Antibody Fv designs against a bacterial MIP18 family-like domain-containing protein

The target is a bacterial MIP18 family-like domain-containing protein, or possibly one domain of it: MTTEKQGAGSNPRVLDALRQVVDPELGINIVDLGLVYDSDVRDGLVHVRMTMTTPACPMEELLMEMVHSAILRELPEARSVDVDLVWDPAWNPEMMSPAAKAQLGRT

The starting Fv, numbered sequentially along each chain, is: VH: QVQLVQSGAEVKKPGASVKVSCKASGYTSTISFMHWVRQAPGQGLEWMGRINLKNGNTKYAPRLQDRVTMTRDTSTSTVYMELSSLRSEDTAVYYCARYQLILNPEDYGKWYWGQGTTVTVSS VL: DVVMTQSPLSLPVTLGQPASISCKSSQSFLDENLILGFNWFQQRPGQSPRRLIYKVSNRASGVPDRFSGSGSGTDFTLKISRVEAEDVGVYYCMQSVQTPYTFGQGTRLEIK

Backbone model:
Amino acid sequence: MTTEKQGAGSNPRVLDALRQVVDPELGINIVDLGLVYDSDVRDGLVHVRMTMTTPACPMEELLMEMVHSAILRELPEARSVDVDLVWDPAWNPEMMSPAAKAQLGRT
Amino acid sequence: QVQLVQSGAEVKKPGASVKVSCKASGYTSTISFMHWVRQAPGQGLEWMGRINLKNGNTKYAPRLQDRVTMTRDTSTSTVYMELSSLRSEDTAVYYCARYQLILNPEDYGKWYWGQGTTVTVSS
Amino acid sequence: DVVMTQSPLSLPVTLGQPASISCKSSQSFLDENLILGFNWFQQRPGQSPRRLIYKVSNRASGVPDRFSGSGSGTDFTLKISRVEAEDVGVYYCMQSVQTPYTFGQGTRLEIK
């Protein structure tokens, strides 16, 4: 029940944690940017599949560290956190939430 | 516990290539990045690049990107750095290094470094 | 590229006295998310480097409490409250905010 369609709903506690992670170039959280493709929690094992707005992002490692820290803060019972950075499907701006699109002036 | 063991010293001629290995042991985390840093004799530290151990993605220092290649073999927990078209200024100690993303208190904030591999480039 | 500039580059200190090392970055790290990537490393003679401080002011595990870090924006400081003989070595600041990651030039600490 807590897993939703692509980019919208996976594990709600993990998504709440990830809403605290703000893309430092765009100033918008990574969930609203549509960067989180799915998340799952099973027996204390947290798995996240996510992407970046571009493979050329110079802040990849910083952002990954922010993601790990946010998850451990929200889910201190986690025994492992596995964040997969993937490029397929490629991110595009239509994956953003309506709020994020409005904030960046997109139609 | 976490240990990074590098391959032995190398002596090379200008124009050759060198491939340095870095084997991780005592490590069970899914933490994803290995860095390479070099240090010329009497000089400071220079970041060369890093590789994402899960997906193989690399980022290299722009000065070196035409000559450096980093790869990994997940089955042996080994990372490789290859530097081609060697010059005398490439004479340095080459380190692999990684930090522990936060699961064990005894590892908080630590970067783990290999013992260094001396590469000497001389004619 | 973010340039990290240390001063002094040579720091002779009397045993038991305090020491202070400055690092200035060419980019401001005022955004709290960007502060995560400011570090201090120590390299003792003949050894590999080790991280002392991460996130500006957090000591890595096992680092004595005589080491402290502070700073914001472009200006960061590493302090040693009482220098001991084992503190001899070279100290580097480093930004890991964005690639390419960059080190300061290093500060050589010696006992005079």
């Amino acid at each position: 029940m807590t897993t939703e369609k692509q980019g919208a709903g996976s594990n709600p506690r993990v998504l709440d944690a990830l809403r605290q992670v703000v893309d430092p170039e765009l100033g918008i959280n990574i969930v609203d940017l549509g960067l989180v493709y799915d998340s799952d929690v099973r027996d204390g094992l947290v798995h996240v599949r996510m992407t970046m707005t571009t493979p050329a992002c110079p802040m990849e490692e910083l952002l990954m560290e922010m993601v790990h820290s946010a998850i451990l803060r929200e889910l201190p019972e986690a025994r492992s956190v596995d964040v997969d950075l993937v490029w397929d499907p490629a991110w595009n701006p239509e994956m953003m939430s309506p709020a994020a699109k409005a904030q960046l002036g997109r139609t | 516990q976490v240990q990074l063991v590098q391959s032995g010293a190398e002596v090379k001629k200008p124009g050759a290539s060198v491939k340095v290995s870095c084997k991780a042991s005592g490590y069970t985390s899914t933490i994803s990045f290995m860095h390479w840093v070099r240090q010329a004799p009497g000089q400071g530290l220079e970041w060369m690049g890093r590789i994402n151990l899960k997906n193989g993605n690399t980022k290299y220092a722009p000065r070196l990107q035409d000559r450096v290649t980093m790869t990994r073999d997940t089955s042996t927990s080994t990372v490789y750095m290859e530097l081609s078209s060697l010059r005398s200024e490439d004479t340095a100690v080459y380190y692999c290094a990684r930090y522990q993303l936060i699961l064990n208190p005894e590892d908080y904030g630590k970067w783990y470094w290999g013992q260094g591999t001396t590469v000497t480039v001389s004619s | 590229d973010v340039v990290m500039t240390q001063s002094p580059l040579s720091l002779p200190v009397t045993l038991g006295q305090p020491a202070s090392i400055s690092c200035k970055s060419s980019q401001s790290f005022l955004d709290e998310n960007l502060i995560l990537g400011f570090n201090w490393f120590q390299q003792r003679p003949g050894q590999s480097p080790r991280r002392l401080i991460y996130k500006v002011s957090n000591r890595a595990s096992g680092v004595p409490d005589r080491f402290s870090g502070s700073g914001s924006g472009t200006d960061f400081t590493l302090k040693i409250s009482r220098v001991e003989a084992e503190d001899v070595g070279v100290y580097y600041c480093m930004q890991s905010v964005q690639t390419p990651y960059t080190f300061g030039q290093g500060t050589r600490l010696e006992i005079k």

All structures and binding effects here are computed predictions, with no experimental measurements behind them.

The first design carries light-chain Y101R, and predicted binding is greatly reduced. The original tyrosine lies against target E61 and hydrogen bonds to it. Arginine could in principle pair with that glutamate, but the model cannot place this Fv reliably, which suggests that positive charge does not replace the fit of the ring. The starting Fv remains the current lead.

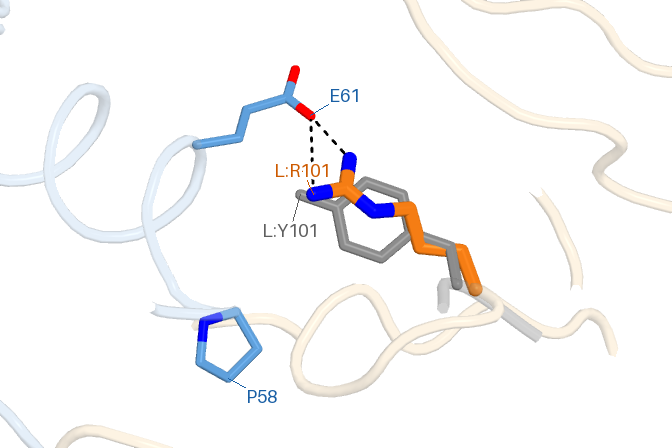
Light-chain Y101R beside target P58 and E61, with the old side chain in gray, the new one in orange and target residues in blue. Throughout, dashed lines are the polar contacts of just the one model drawn; a bond that most other predictions lack is treated as absent in the text.

With heavy-chain N52H and light-chain L34F together, computed binding goes down sharply. Both original residues make only glancing contact, the asparagine with target E60 and the leucine with target P24, M59 and L62. The larger rings may not fit, but no dependable complex emerges, and neither mutation can be blamed alone.

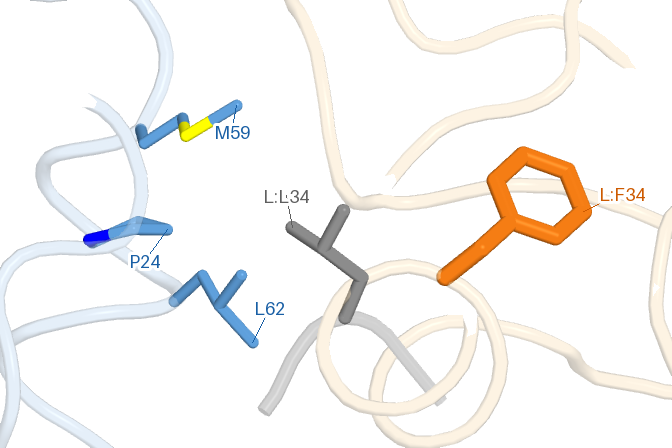
Light-chain L34F, overlaid on the earlier design's pose, near target P24, M59 and L62.

Pairing heavy-chain K54R with light-chain T99V makes the Fv far less likely to bind, by the model. In the current lead, the lysine forms salt bridges with target D82 and D84, and the threonine shares a backbone-to-backbone hydrogen bond with target P58. One mutation preserves charge and the other roughly preserves size, yet the placement of the Fv becomes uncertain, leaving no contacts to show which is responsible.

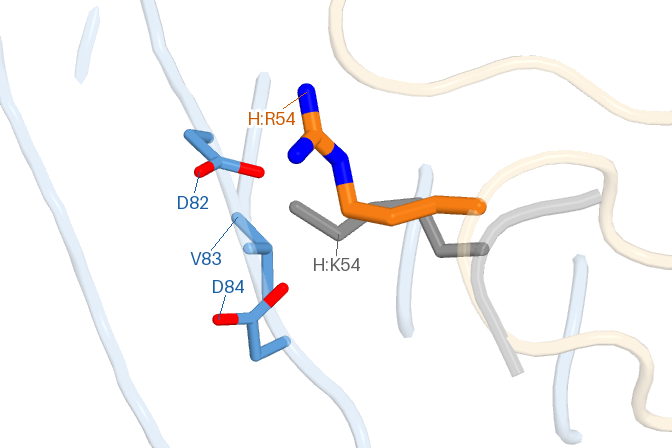
Heavy-chain K54R, overlaid on the earlier design's pose, near target D82, V83 and D84.

Light-chain T99L, made alone, greatly reduces predicted binding. The threonine's hydrogen bond to target P58 uses backbone atoms that leucine also has, but the model finds no convincing arrangement for the mutant. A small polar side chain may help hold this CDR-L3 backbone in position, which would also fit the result of the design containing valine here.

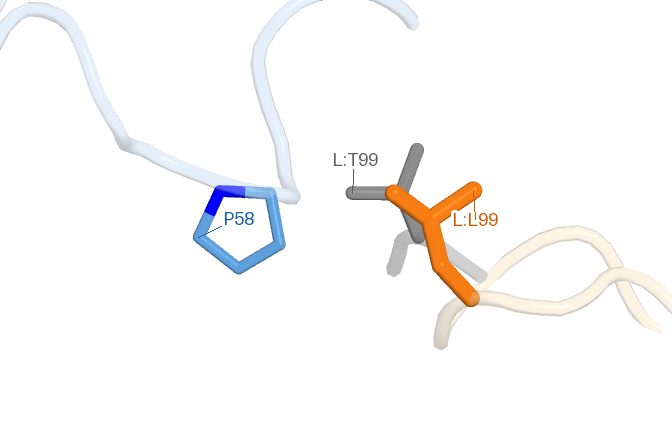
Light-chain T99L next to target P58.

The next design makes heavy-chain I31D, and predicted binding is improved. The isoleucine in CDR-H1 has no consistent contact with the target. Aspartate hydrogen bonds to target H68 and the backbone of V83, and rests against H68 and D82. These new bonds appear to outweigh the repulsion expected so near the negative charge of target D82. This design becomes the current lead.

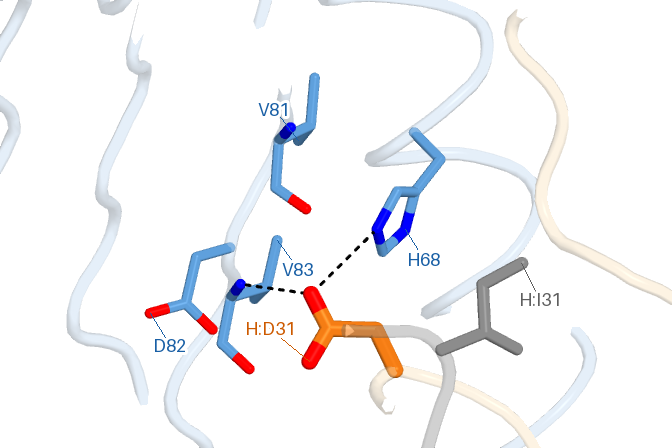
Heavy-chain I31D among target H68, V81, D82 and V83.

When heavy-chain Y99R and L103T are added, computed binding goes up. The tyrosine's hydrogen bonds to target E61 and E65 give way to salt bridges from arginine, a natural partner for this acidic helix. The leucine sits against target L72, R79 and S80, whereas the smaller threonine only grazes that patch. Elsewhere, heavy-chain K54 gains a hydrogen bond to the target V83 backbone, the heavy-chain I102 backbone gains one to target H68, and some packing contacts come and go. Charge pairing is a plausible cause, but the effects of the two mutations cannot be separated. Both enter the current lead.

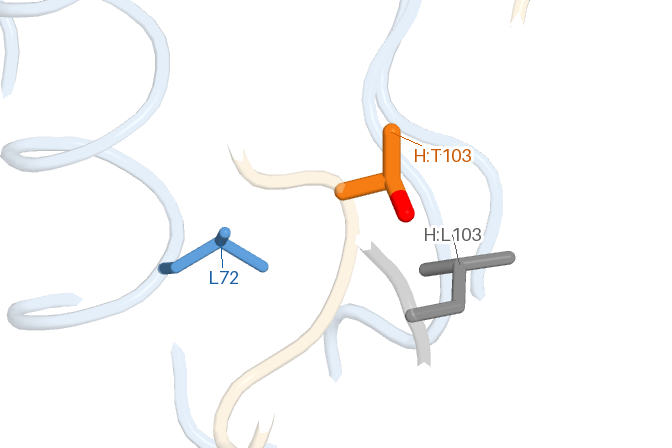
Heavy-chain L103T near target L72, with the old binder overlaid on the new pose.

Heavy-chain N52D sends computed binding down steeply. In the current lead the asparagine hydrogen bonds to target E60, and aspartate instead puts a negative charge beside that glutamate. The Fv shifts, and heavy-chain L101 and I102 lose contacts along the target helix. Repulsion is the likely trigger, since the two side chains are almost the same shape.

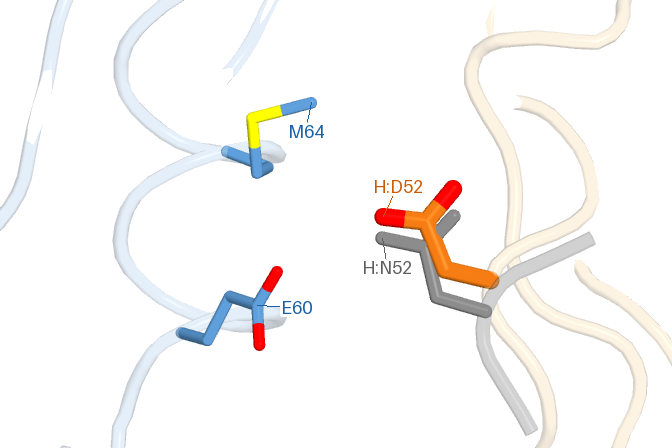
Heavy-chain N52D near target E60 and M64.

With heavy-chain N104R, predicted binding is essentially unchanged. Asparagine and arginine alike only brush target L72 and R79, so the added length and charge seem to find no partner. The mutation is not kept.

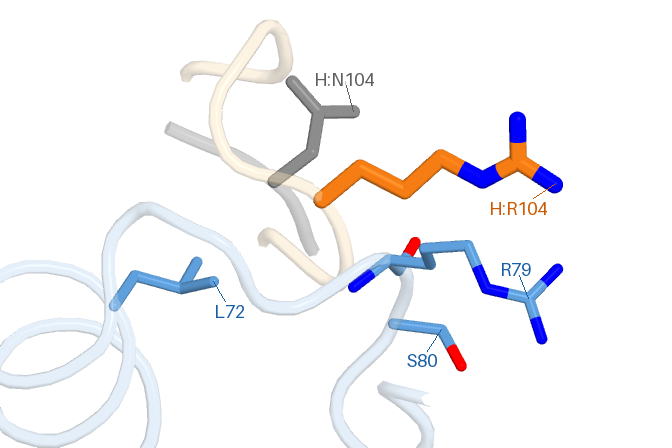
Heavy-chain N104R beside target L72, R79 and S80.

A design with heavy-chain K54D is less likely to bind than the current lead, by the model. Lysine bridges to target D82 and D84 and hydrogen bonds to the V83 backbone, while aspartate holds no lasting contact, as expected of an acid facing two acids. New contacts from heavy-chain T30 to target D82 and from heavy-chain P105 to target R79 apparently do not compensate.

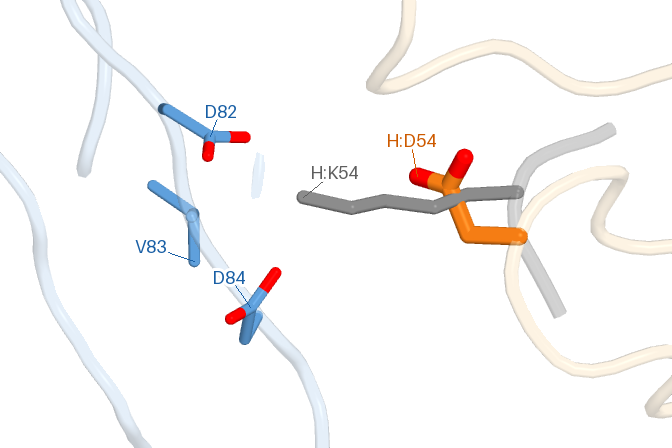
Heavy-chain K54D with target D82, V83 and D84.

Heavy-chain R99S reduces predicted binding. Salt bridges to target E61 and E65 are replaced by a hydrogen bond to E61 alone, and heavy-chain L101 and I102 lose contacts with target M64, H68 and S69. Serine probably lacks the reach and charge that this stretch of helix favors, so the arginine stays.

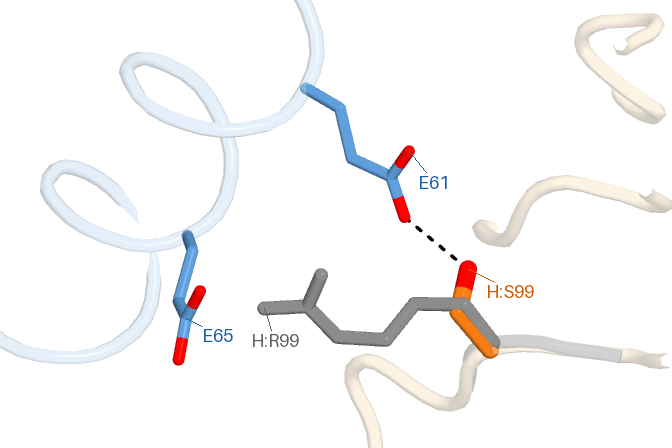
Heavy-chain R99S near target E61 and E65.

For light-chain Y101K, computed binding goes down. Lysine does form a salt bridge with target E61, but gives up the tyrosine's close packing against it. Together with the arginine result, this suggests that a hydrogen-bonding ring is worth more here than an opposite charge.

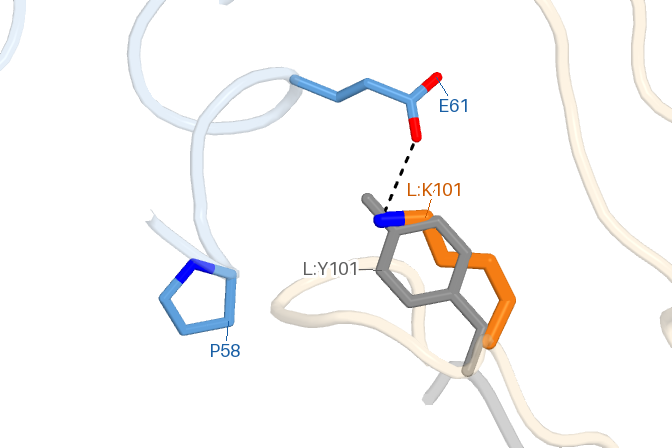
Light-chain Y101K beside target P58 and E61.

Heavy-chain I102P makes the Fv more likely to bind, by the model. Isoleucine lies against target H68, S69 and L72. Proline gives up that packing but keeps the backbone hydrogen bond to H68, while heavy-chain R99 loses its salt bridge to target E61. These contacts do not explain the gain, though proline may stiffen CDR-H3 in a suitable shape. The design takes over as the current lead.

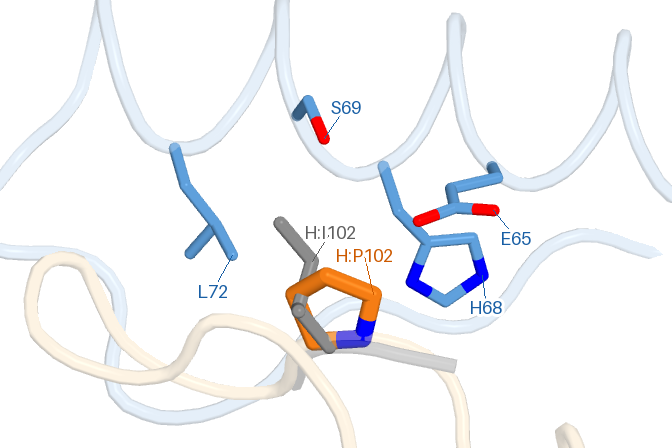
Heavy-chain I102P alongside target E65, H68, S69 and L72.

Light-chain V97I and Q98L together leave predicted binding about where it was. Isoleucine meets target L62 as valine does, and leucine covers target P58 and M59 as glutamine does. The more hydrophobic pair reaches nothing new and is not carried forward.

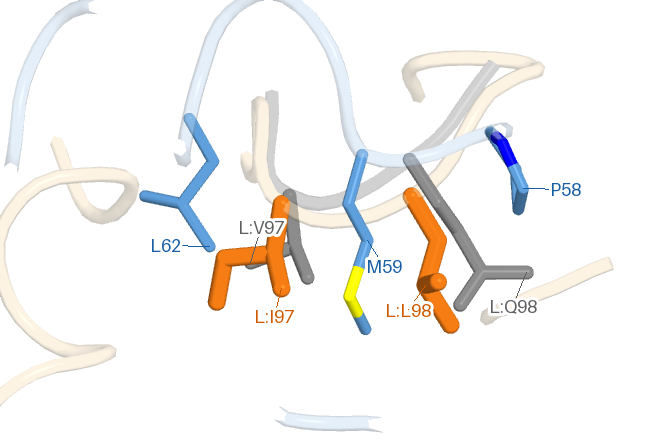
Light-chain V97I and Q98L near target P58, M59 and L62.

After heavy-chain Y108G, computed binding goes up. Both tyrosine and glycine have only marginal contact with target E65, so local contacts offer no explanation. Heavy-chain D31 newly rests against target M64, hinting that removing the ring lets the Fv settle a little differently. The mutation joins the current lead.

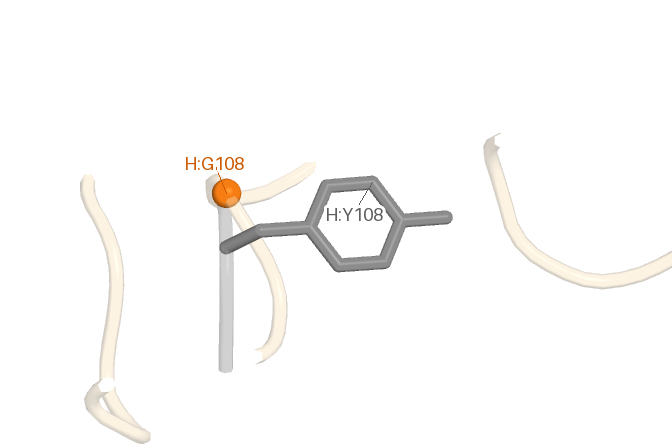
Heavy-chain Y108G, with no target residue near enough to be drawn.

With heavy-chain D31P, predicted binding is reduced. Proline still touches target H68, but loses the aspartate's hydrogen bonds to H68 and the V83 backbone, along with its contact with M64. The hydrogen bonds from heavy-chain K54 to target V83 and from heavy-chain P102 to target H68 also disappear. Like the original isoleucine, proline has no polar side chain, which probably explains why aspartate does better than either.

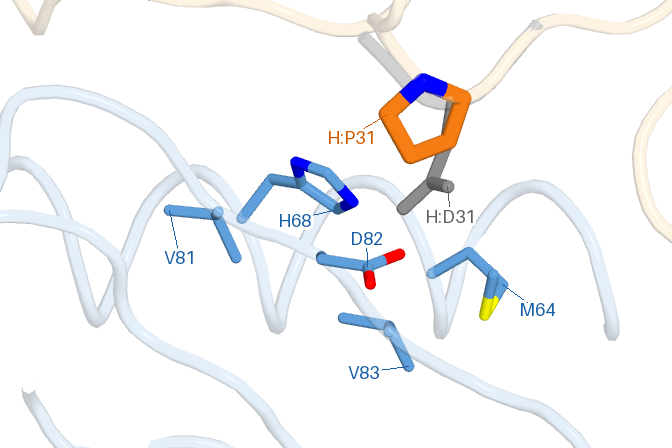
Heavy-chain D31P among target M64, H68, V81, D82 and V83.

The best design overall carries heavy-chain I31D, Y99R, I102P, L103T and Y108G with the light chain unchanged, and its predicted binding is greatly improved over the start: VH: QVQLVQSGAEVKKPGASVKVSCKASGYTSTDSFMHWVRQAPGQGLEWMGRINLKNGNTKYAPRLQDRVTMTRDTSTSTVYMELSSLRSEDTAVYYCARRQLPTNPEDGGKWYWGQGTTVTVSS VL: DVVMTQSPLSLPVTLGQPASISCKSSQSFLDENLILGFNWFQQRPGQSPRRLIYKVSNRASGVPDRFSGSGSGTDFTLKISRVEAEDVGVYYCMQSVQTPYTFGQGTRLEIK

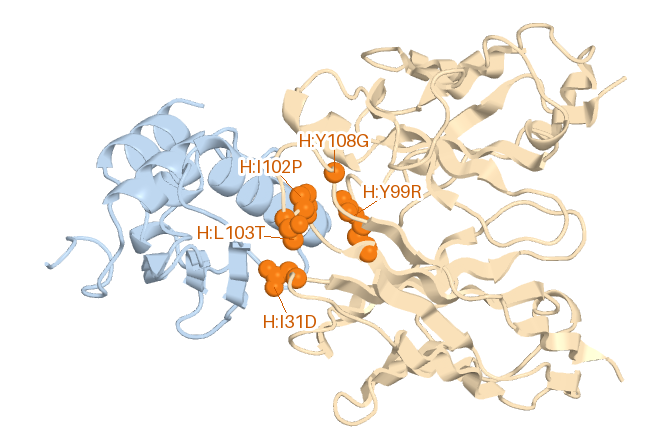
The whole final complex, with the target in pale blue, the binder in pale orange and the side chains that differ from the start as orange spheres.

The predictions favor a binder that meets this target's acidic surface with well-placed positive charges. In the confidently modelled final complex, heavy-chain R50 pairs with target E60 and E61, heavy-chain K59 with target E60, heavy-chain R99 with target E65, and heavy-chain K54 with target D82 and D84. Hydrogen-bonding side chains complete the polar interface: heavy-chain D31 engages target H68 and the V83 backbone, while heavy-chain H35 and light-chain Y101 engage target E61. Around these, hydrophobic heavy-chain F33 and L101 and light-chain L36 cover the target helix near M64 and M66, and the light-chain T99 backbone holds target P58. In CDR-H3, the model prefers proline at heavy-chain 102 and glycine at 108, possibly for their effect on loop shape.

The predictions disfavor acids at heavy-chain 52 and 54, serine at heavy-chain 99, nonpolar residues at heavy-chain 31 and leucine at light-chain 99. They also disfavor trading light-chain Y101 for lysine or arginine, even though it faces a target glutamate.